# Editing a nanobody against a RelE/ParE family toxin

The target is a type II toxin-antitoxin system RelE/ParE family toxin.

Target sequence: MSYNIEVTAYFSKQLKRLAKKFPSLKEEFATLINSLKENPTQGTNIGNNCYKIRLAISSKRKGKSGGARVITHLQVTDTKIYLLCIYDKADQANISDKELGIWLKGL

Starting nanobody, numbered sequentially along the chain: QLQLVESGGGLVQAGGSMRLSCAASGFDEFSQRGWHRQAPGKQRELVAKIFLFFTYYDDSVKGRFTISRDNTKNTVYLQMNSLKVEDTAVYYCAAYEYTGGKETLYWGQGTQVTVSS

Modelled complex:
């Protein structure tokens, strides 16, 4: 079953910010999108049908922080995957339960 | 400043095709763009969205409509094939921005599409 991917306006704003900083990110994001269509539950389950996915950034400086993190929400009944946020691991270690709750309520 | 302008609407027979265009200023390739439509007496509904290189379609138009984007012209298109009378509506171009802690939708003025039987 192929899932439809939806992005939030917040996600697109964050992706824009990171893609300006890391020119390769659009290509890595494209690869992630293709894999998500075939593996909608990839990443670490963080509750509420949300997953945290590691996304490598090849244009990031040598020193190899953890790349980016993408937070997804899977709606099985509608066969949709929402992309809730993306962040640089160097700037933010995790997403809080409060932030996650806010994003889910905005769906 | 921020502006969306639709064009390409008109009258077409059922089974026919039509292409809508939405030229934009003040938005860039990272702005999610889309088409909505509003039939007489009905609420405005989402038809299609595009973000970078992937697309979403409402089930009522899947396989018949194609959304595409030309970033060099900052223009989004809606190719409508196998048109039905039920597709008759005013079609609005939209852009989706995150401002002030929430999603803000920007709209064009709309273009009428009328499908005759």
């Amino acid at each position: 079953m192929s899932y439809n991917i939806e992005v939030t306006a917040y996600f697109s704003k964050q992706l824009k910010r990171l893609a300006k900083k890391f020119p390769s990110l659009k290509e890595e994001f494209a690869t992630l999108i293709n894999s998500l269509k075939e593996n909608p539950t990839q990443g670490t389950n963080i509750g509420n049908n949300c997953y945290k996915i590691r996304l490598a950034i090849s244009s990031k400086r040598k020193g190899k922080s953890g790349g980016a993190r993408v937070i997804t929400h899977l709606q099985v009944t509608d066969t949709k995957i929402y992309l809730l946020c993306i962040y640089d691991k160097a700037d933010q270690a995790n997403i809080s339960d409060k932030e996650l709750g806010i994003w889910l309520k905005g769906l | 400043q921020l502006q969306l302008v639709e064009s390409g609407g008109g009258l077409v027979q059922a089974g026919g095709s039509m292409r809508l265009s939405c030229a934009a200023s003040g938005f860039d390739e990272f702005s999610q763009r889309g088409w909505h439509r509003q039939a007489p007496g009905k609420q405005r509904e989402l038809v299609a969205k595009i973000f970078l290189f992937f697309t979403y379609y409402d089930d009522s138009v899947k396989g018949r409509f194609t959304i595409s984007r030309d970033n060099t012209k900052n223009t989004v298109y809606l190719q409508m094939n196998s048109l039905k009378v039920e597709d008759t509506a005013v079609y609005y171009c939209a852009a989706y921005e995150y401002t002030g802690g929430k999603e803000t939708l920007y709209w064009g003025q709309g273009t009428q599409v009328t499908v005759s039987s």

Every structure and every change in binding described here is predicted, not measured.

## Step 1: p.Phe54Tyr

Problem: Is the interaction with the target likely to be reinforced by p.Phe54Tyr?

Solution: Yes, likely reinforced. In the binder's CDR2 loop, Phe54 rests against target Ile5, Val7 and Phe29. Tyrosine sits against target Ile5, Ile33 and Lys37 and hydrogen-bonds to the Ile5 backbone. Its hydroxyl plausibly anchors the ring by pairing with an exposed backbone group.

Elsewhere, binder Lys49 gains hydrogen bonds to target Asn4 and Ile5, and the backbone of binder Phe30 bonds to target Ser12. This design becomes the running best.

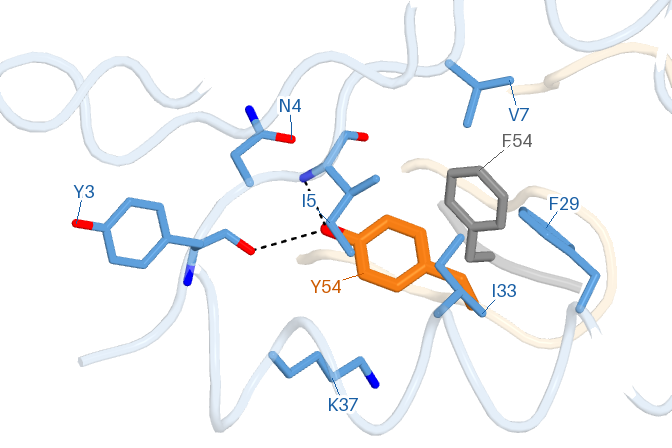
The p.Phe54Tyr edit, with the old side chain in gray, the new one in orange, and target residues including Ile5, Ile33 and Lys37 in blue. In every panel, a dashed line is a polar contact in that particular model; the text follows the consensus of the predictions, so the two can differ.

## Step 2: p.Lys49Tyr/p.Tyr96Lys

Problem: What happens to binding when the binder carries p.Lys49Tyr/p.Tyr96Lys?

Solution: Binding probably improves. In CDR2, Tyr49 keeps the hydrogen bond to the target's Ile5 backbone but gives up lysine's bond to Asn4 and salt bridge with Glu6. In CDR3, where Tyr96 has no lasting contact, Lys96 takes over the pairing with target Glu6 and bonds to the Val7 backbone.

The binder thus meets the same negative charge from another loop, though this step cannot credit either edit alone. Both are carried forward.

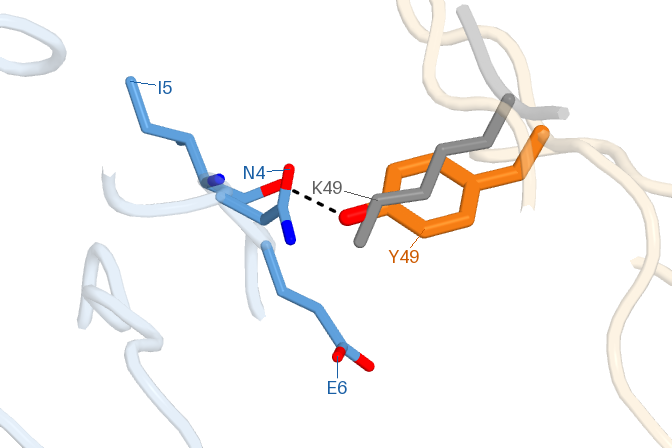
The p.Lys49Tyr edit beside target Asn4, Ile5 and Glu6.

## Step 3: p.Tyr98Met

Problem: Does binding to the target get worse or better with p.Tyr98Met?

Solution: Most likely neither. Tyr98 in CDR3 lies against target Ala9, Tyr10 and Lys13, and methionine covers the same residues. A flexible, nonpolar side chain seems to serve this patch about as well as a ring. The running best keeps Tyr98.

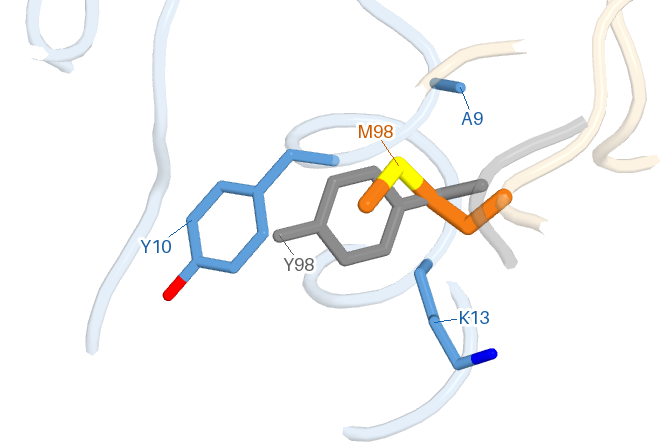
The p.Tyr98Met edit with target Ala9, Tyr10 and Lys13.

## Step 4: p.Phe30Trp

Problem: Is the binder expected to be weaker after p.Phe30Trp than the running best is?

Solution: Yes, it is predicted to bind worse. Either ring at this CDR1 position touches target Leu15, Lys16, Ala19 and Lys26, but Trp30 lacks the backbone hydrogen bond to target Ser12. Binder Lys96 also loses its bond to target Val7. The larger ring may nudge the binder out of place, and the edit is dropped.

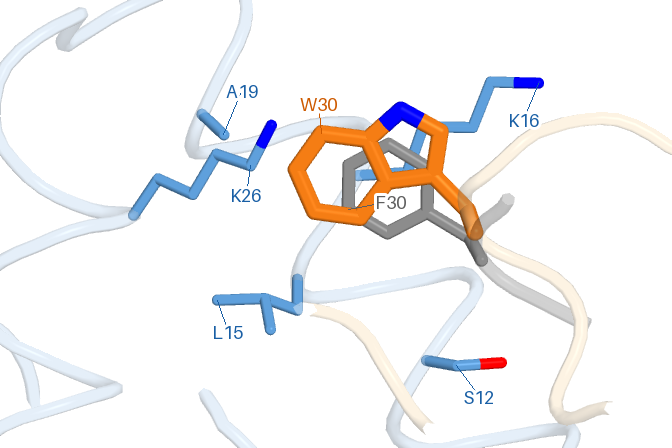
The p.Phe30Trp edit among target Ser12, Leu15, Lys16, Ala19 and Lys26.

## Step 5: p.Phe53Leu

Problem: Does p.Phe53Leu help or hurt?

Solution: Neither, by prediction. Phe53 in CDR2 leans on target Phe29, Ala30 and Ile33, while the smaller leucine makes no persistent contact. That packing apparently contributes little when the rest of the interface is intact. The running best is unchanged.

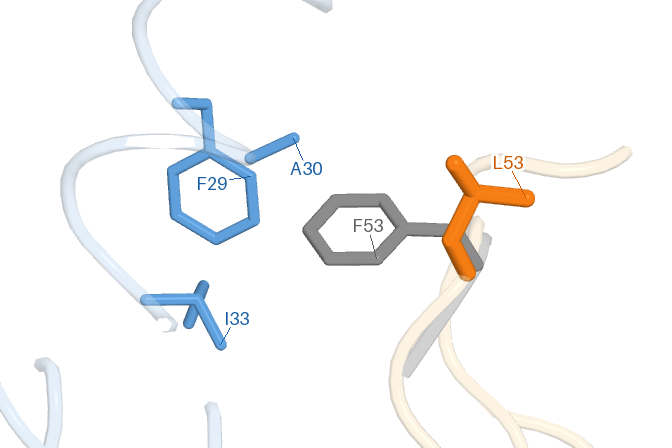
The p.Phe53Leu edit near target Phe29, Ala30 and Ile33.

## Step 6: p.Tyr54Phe

Problem: What happens to affinity when p.Tyr54Phe is introduced into the binder?

Solution: Predicted affinity falls. Phenylalanine still touches target Ile5 and Ile33 and adds Phe29, but without a hydroxyl it loses the hydrogen bond to the Ile5 backbone. Together with step 1, this suggests that the polar anchor is worth more than the added nonpolar contact. Tyr54 stays.

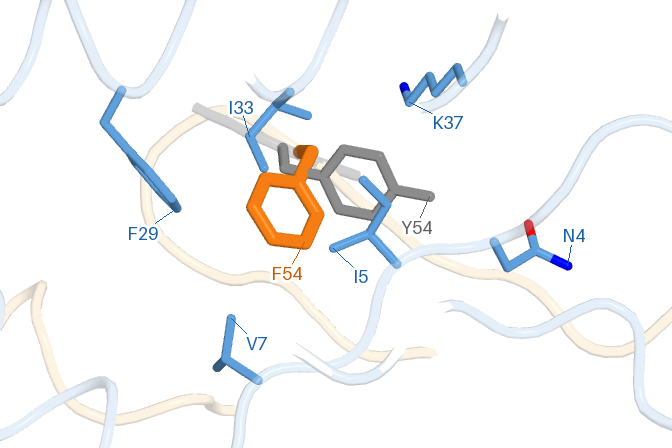
The p.Tyr54Phe edit with target residues including Ile5, Phe29 and Ile33.

## Step 7: p.Tyr49Lys/p.Lys96Arg

Problem: Is p.Tyr49Lys/p.Lys96Arg likely to reinforce the interaction?

Solution: No, it is likely left as is. Binder Lys49 keeps the bond to the target's Ile5 backbone and recovers its links to Asn4 and Glu6. Binder Arg96 preserves the salt bridge with target Glu6 but loses the bond to the Val7 backbone. A gain at one position may offset a loss at the other. Neither edit is adopted.

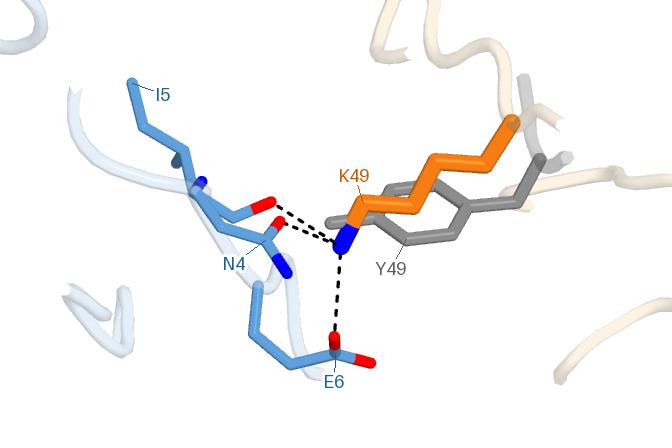
The p.Tyr49Lys edit next to target Asn4, Ile5 and Glu6.

## Step 8: p.Tyr54Phe/p.Lys96Tyr

Problem: What becomes of binding when the binder carries p.Tyr54Phe/p.Lys96Tyr?

Solution: Binding probably deteriorates sharply. The edits remove the hydroxyl that bonds to target Ile5 and the charged group that engages target Glu6 and Val7. The variant cannot be placed reliably on the target, so its contacts are unknown. Since p.Tyr54Phe alone costs less, losing Lys96 probably adds to the damage. Both edits are discarded.

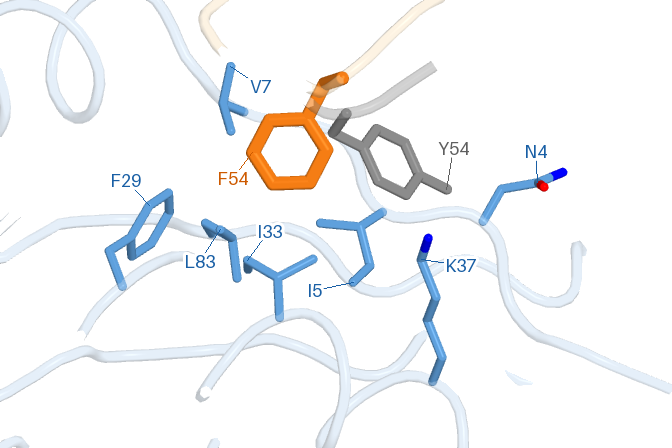
The p.Tyr54Phe edit amid target residues including Ile5, Val7, Phe29 and Ile33.

## Step 9: p.Lys96Asp/p.Glu103Leu

Problem: Does binding get worse or better with the p.Lys96Asp/p.Glu103Leu variant?

Solution: Far worse, most likely. In the running best, CDR3 uses Lys96 to hold target Glu6 and Val7, and Glu103 to touch target Ala9 and bond to its backbone. No trustworthy pose emerges for the variant. Aspartate may repel target Glu6, and a leucine side chain cannot hydrogen-bond, but their effects cannot be separated here. The running best stands.

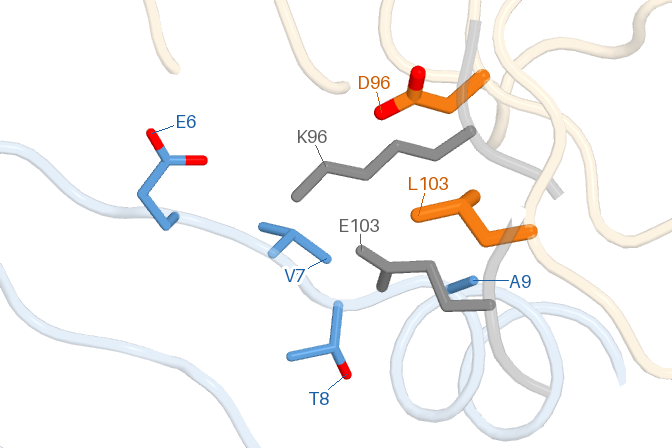
The p.Lys96Asp/p.Glu103Leu edits along target Glu6, Val7, Thr8 and Ala9.

## Step 10: p.Leu52Val/p.Tyr98Arg

Problem: Is this a weaker binder than the running best after p.Leu52Val/p.Tyr98Arg?

Solution: Yes, it is expected to bind worse. The binder settles into a different pose. Leu52 in CDR2 touches target Phe29, whereas Val52 meets target Ser12, Leu15 and Lys16. Binder Arg98 only grazes target Ala9, leaving Tyr10 and Lys13 behind, and the salt bridges from CDR1 to target Lys16 and Lys26 disappear.

A positive charge may be unwelcome near target Lys13, though either edit could drive the shift. Neither is kept.

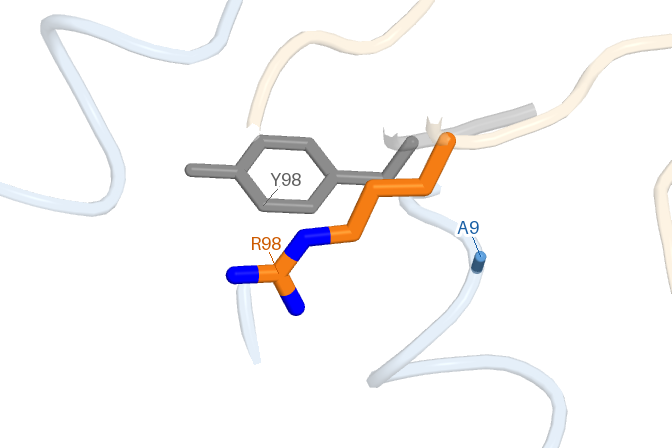
The p.Tyr98Arg edit near target Ala9, with the old binder laid onto the new pose.

## Step 11: p.Asp28Tyr/p.Phe53Leu

Problem: Does p.Asp28Tyr/p.Phe53Leu help or hurt?

Solution: It is predicted to hurt badly. In the running best, Asp28 in CDR1 forms a salt bridge with target Lys16, and binder Phe53 covers target Phe29, Ala30 and Ile33. The variant has no dependable pose to inspect. Because p.Phe53Leu alone changes little, the cause may be the bulky, uncharged Tyr28 or the two edits in combination. Both are set aside.

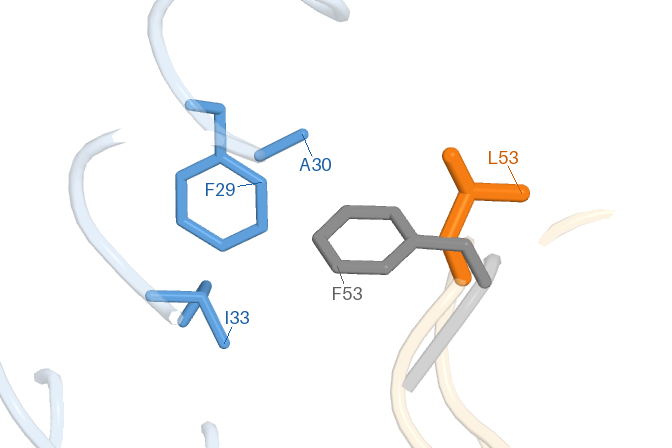
The p.Phe53Leu edit by target Phe29, Ala30 and Ile33, with the variant laid onto the earlier design's pose.

## Step 12: p.Glu29Asp/p.Gln32Pro

Problem: What happens to affinity when p.Glu29Asp/p.Gln32Pro is introduced into CDR1?

Solution: Computed affinity holds steady. The shorter Asp29 loses glutamate's salt bridge with target Lys26, and Pro32 touches target Ser12 where glutamine touches Val7. New hydrogen bonds link binder Tyr49 to target Glu6 and binder Tyr98 to target Lys13. These changes may cancel, or each may be minor. The running best remains as it is.

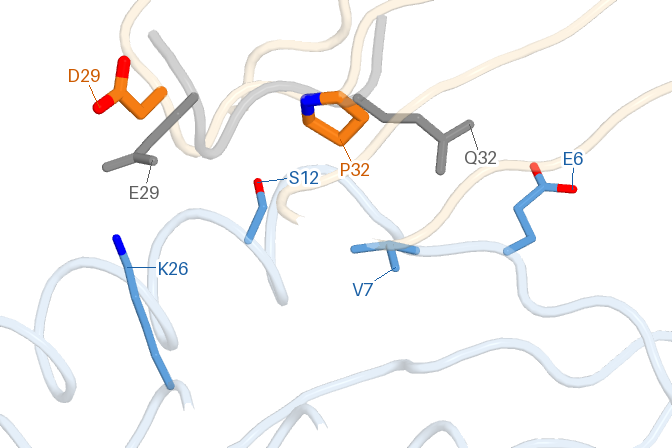
The p.Glu29Asp/p.Gln32Pro edits with target Glu6, Val7, Ser12 and Lys26.

## Step 13: p.Lys96Arg

Problem: Is the interaction likely to be reinforced by p.Lys96Arg alone?

Solution: No, likely undermined. Arginine retains the salt bridge with target Glu6 but misses the Val7 backbone, and binder Phe53 slips off target Phe29 and Ile33. Charge alone seems insufficient: lysine's compact tip may fit where arginine's broad, flat one does not. The result also suggests that Lys49 compensates in step 7. Lys96 stays.

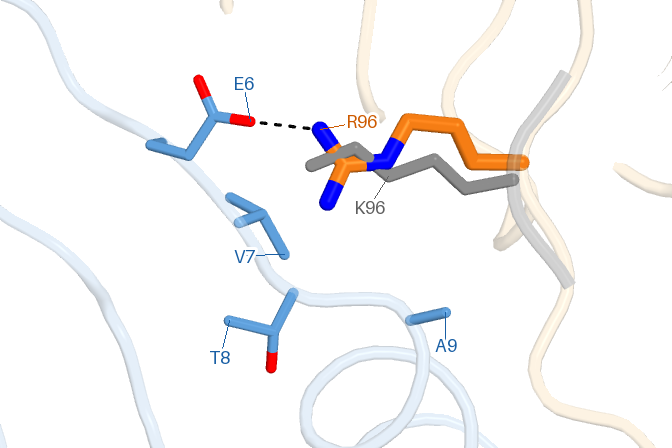
The p.Lys96Arg edit beside target Glu6, Val7, Thr8 and Ala9.

## Step 14: p.Phe30Trp/p.Glu103Ala

Problem: What happens to binding when the nanobody carries p.Phe30Trp/p.Glu103Ala?

Solution: Binding probably deteriorates. Trp30 again keeps its packing but loses the bond to target Ser12, while the small Ala103 lets go of target Ala9. The pose moves, taking binder Phe51 away from target Ser12 and Leu15. Tryptophan is already unfavorable by itself, so the part played by Ala103 is unclear. Both edits are dropped.

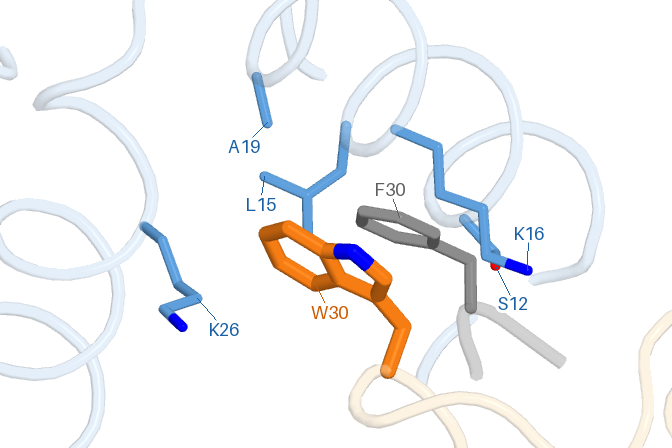
The p.Phe30Trp edit with target Ser12, Leu15, Lys16, Ala19 and Lys26.

## Step 15: p.Gln32Pro/p.Tyr49Lys

Problem: Does binding get worse or better with p.Gln32Pro/p.Tyr49Lys?

Solution: Better, most likely. Pro32 keeps glutamine's contact with target Val7 and adds Ser12, and its ring may stiffen CDR1. Lys49 keeps the bond to the target's Ile5 backbone while regaining the Asn4 hydrogen bond and Glu6 salt bridge. Target Glu6 now pairs with both Lys49 and Lys96 of the binder.

The predicted gain belongs to the edits jointly, and comes even as binder Phe53 leaves target Phe29 and Ile33. This design becomes the running best.

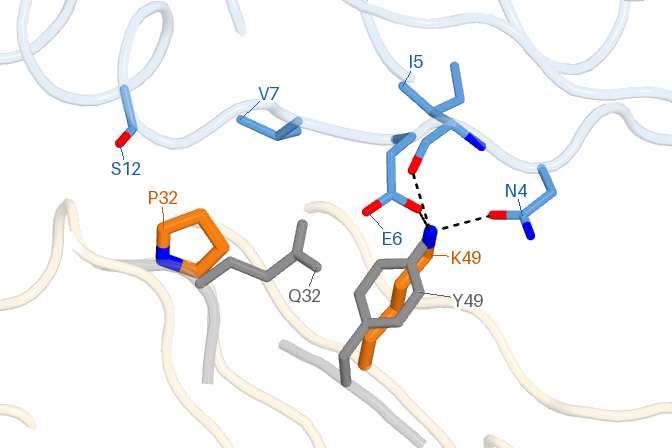
The p.Gln32Pro/p.Tyr49Lys edits with target Asn4, Ile5, Glu6, Val7 and Ser12.

## Step 16: p.Asp28Gly

Problem: Does p.Asp28Gly make a weaker binder than the running best?

Solution: No, it is predicted to bind about the same. Glycine gives up aspartate's packing and salt bridge with target Lys16. Surface salt bridges often add little because water competes for both charges, which may apply here. The loss of this bridge alone is therefore unlikely to explain step 11. The running best retains Asp28.

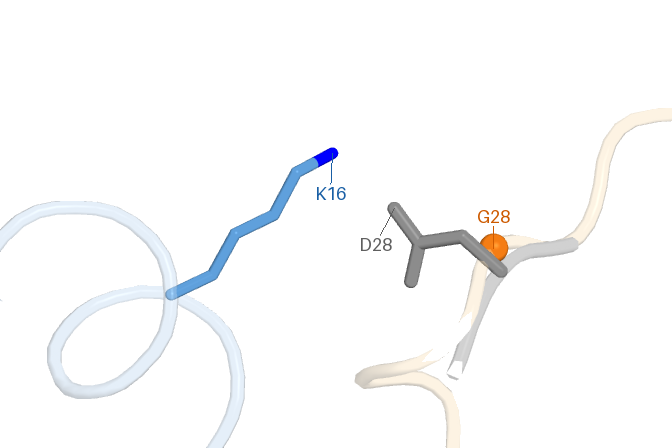
The p.Asp28Gly edit beside target Lys16.

## Step 17: p.Lys96Tyr

Problem: Does p.Lys96Tyr help or hurt?

Solution: It is expected to hurt greatly. The salt bridge with target Glu6 and the bond to the Val7 backbone vanish, and tyrosine finds no stable partner. Binder Pro32 also loses touch with target Val7 and Ser12. This isolated edit suggests that binder Lys49 cannot stand in for Lys96, which is kept.

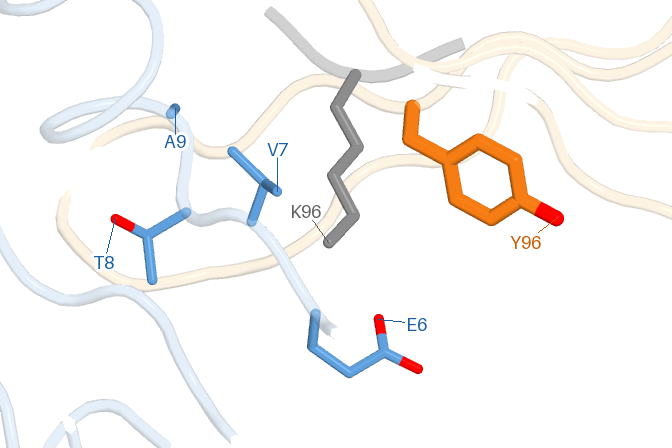
The p.Lys96Tyr edit near target Glu6, Val7, Thr8 and Ala9.

## Step 18: p.Tyr54Gly

Problem: What happens to affinity for the target when p.Tyr54Gly is introduced?

Solution: Modelled affinity falls steeply. Without a side chain, position 54 loses both the bond to the target's Ile5 backbone and the packing against Ile5, Ile33 and Lys37. The binder shifts, and its Phe30 leaves target Ala19 and Lys26. The drop exceeds that with phenylalanine in step 6, suggesting that the ring matters as well as the hydroxyl. Tyr54 stays.

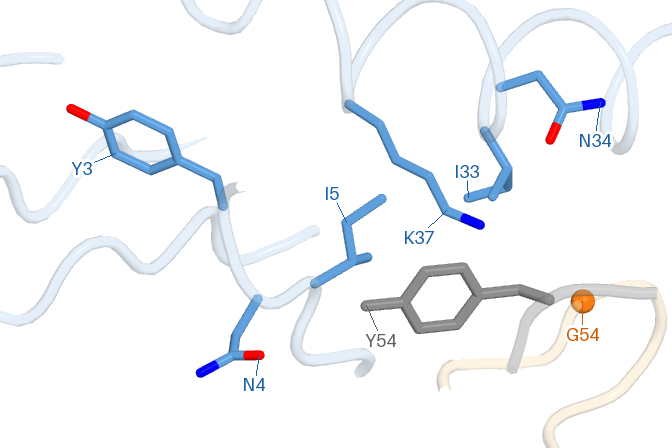
The p.Tyr54Gly edit with target residues including Ile5, Ile33 and Lys37.

## The final design: p.Gln32Pro/p.Phe54Tyr/p.Tyr96Lys

The overall best is the design from step 15, predicted to bind far better than the starting nanobody. Its position 49 has returned to the original lysine.

Final sequence: QLQLVESGGGLVQAGGSMRLSCAASGFDEFSPRGWHRQAPGKQRELVAKIFLFYTYYDDSVKGRFTISRDNTKNTVYLQMNSLKVEDTAVYYCAAKEYTGGKETLYWGQGTQVTVSS

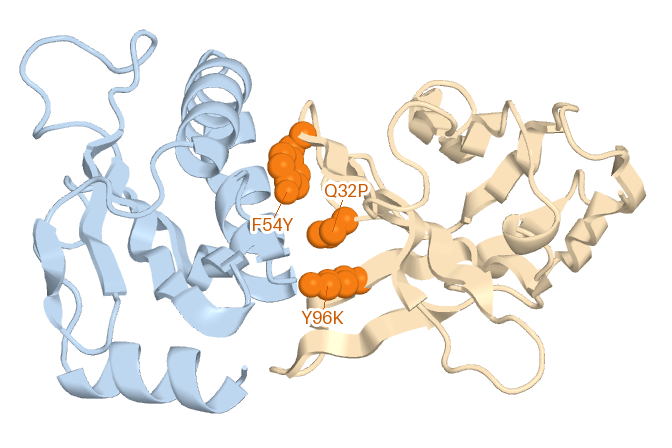
The final complex, with the target in pale blue, the binder in pale orange and the side chains of p.Gln32Pro/p.Phe54Tyr/p.Tyr96Lys as orange spheres.

## What this target wants from a binder

Above all, the predictions favor a binder that grips the target strand from Asn4 to Val7, backbone included. Binder position 54 does best with tyrosine, which combines a ring for packing with a hydroxyl for target Ile5. Position 96 does best with lysine, which reaches both the charge of target Glu6 and the Val7 backbone. Binder Lys49 and Pro32 are favored as a pair.

Against the target's helices, the predictions prefer phenylalanine to tryptophan at binder position 30 and accept tyrosine or methionine at 98. Binder Phe51 sits on target Val7, Ser12, Leu15 and Phe29, but its importance is untested. The contacts of binder Asp28 and Phe53 appear individually dispensable.

The predictions argue against removing the hydroxyl or ring at position 54, and against replacing Lys96, even with arginine. They also disfavor the combinations p.Asp28Tyr/p.Phe53Leu and p.Leu52Val/p.Tyr98Arg.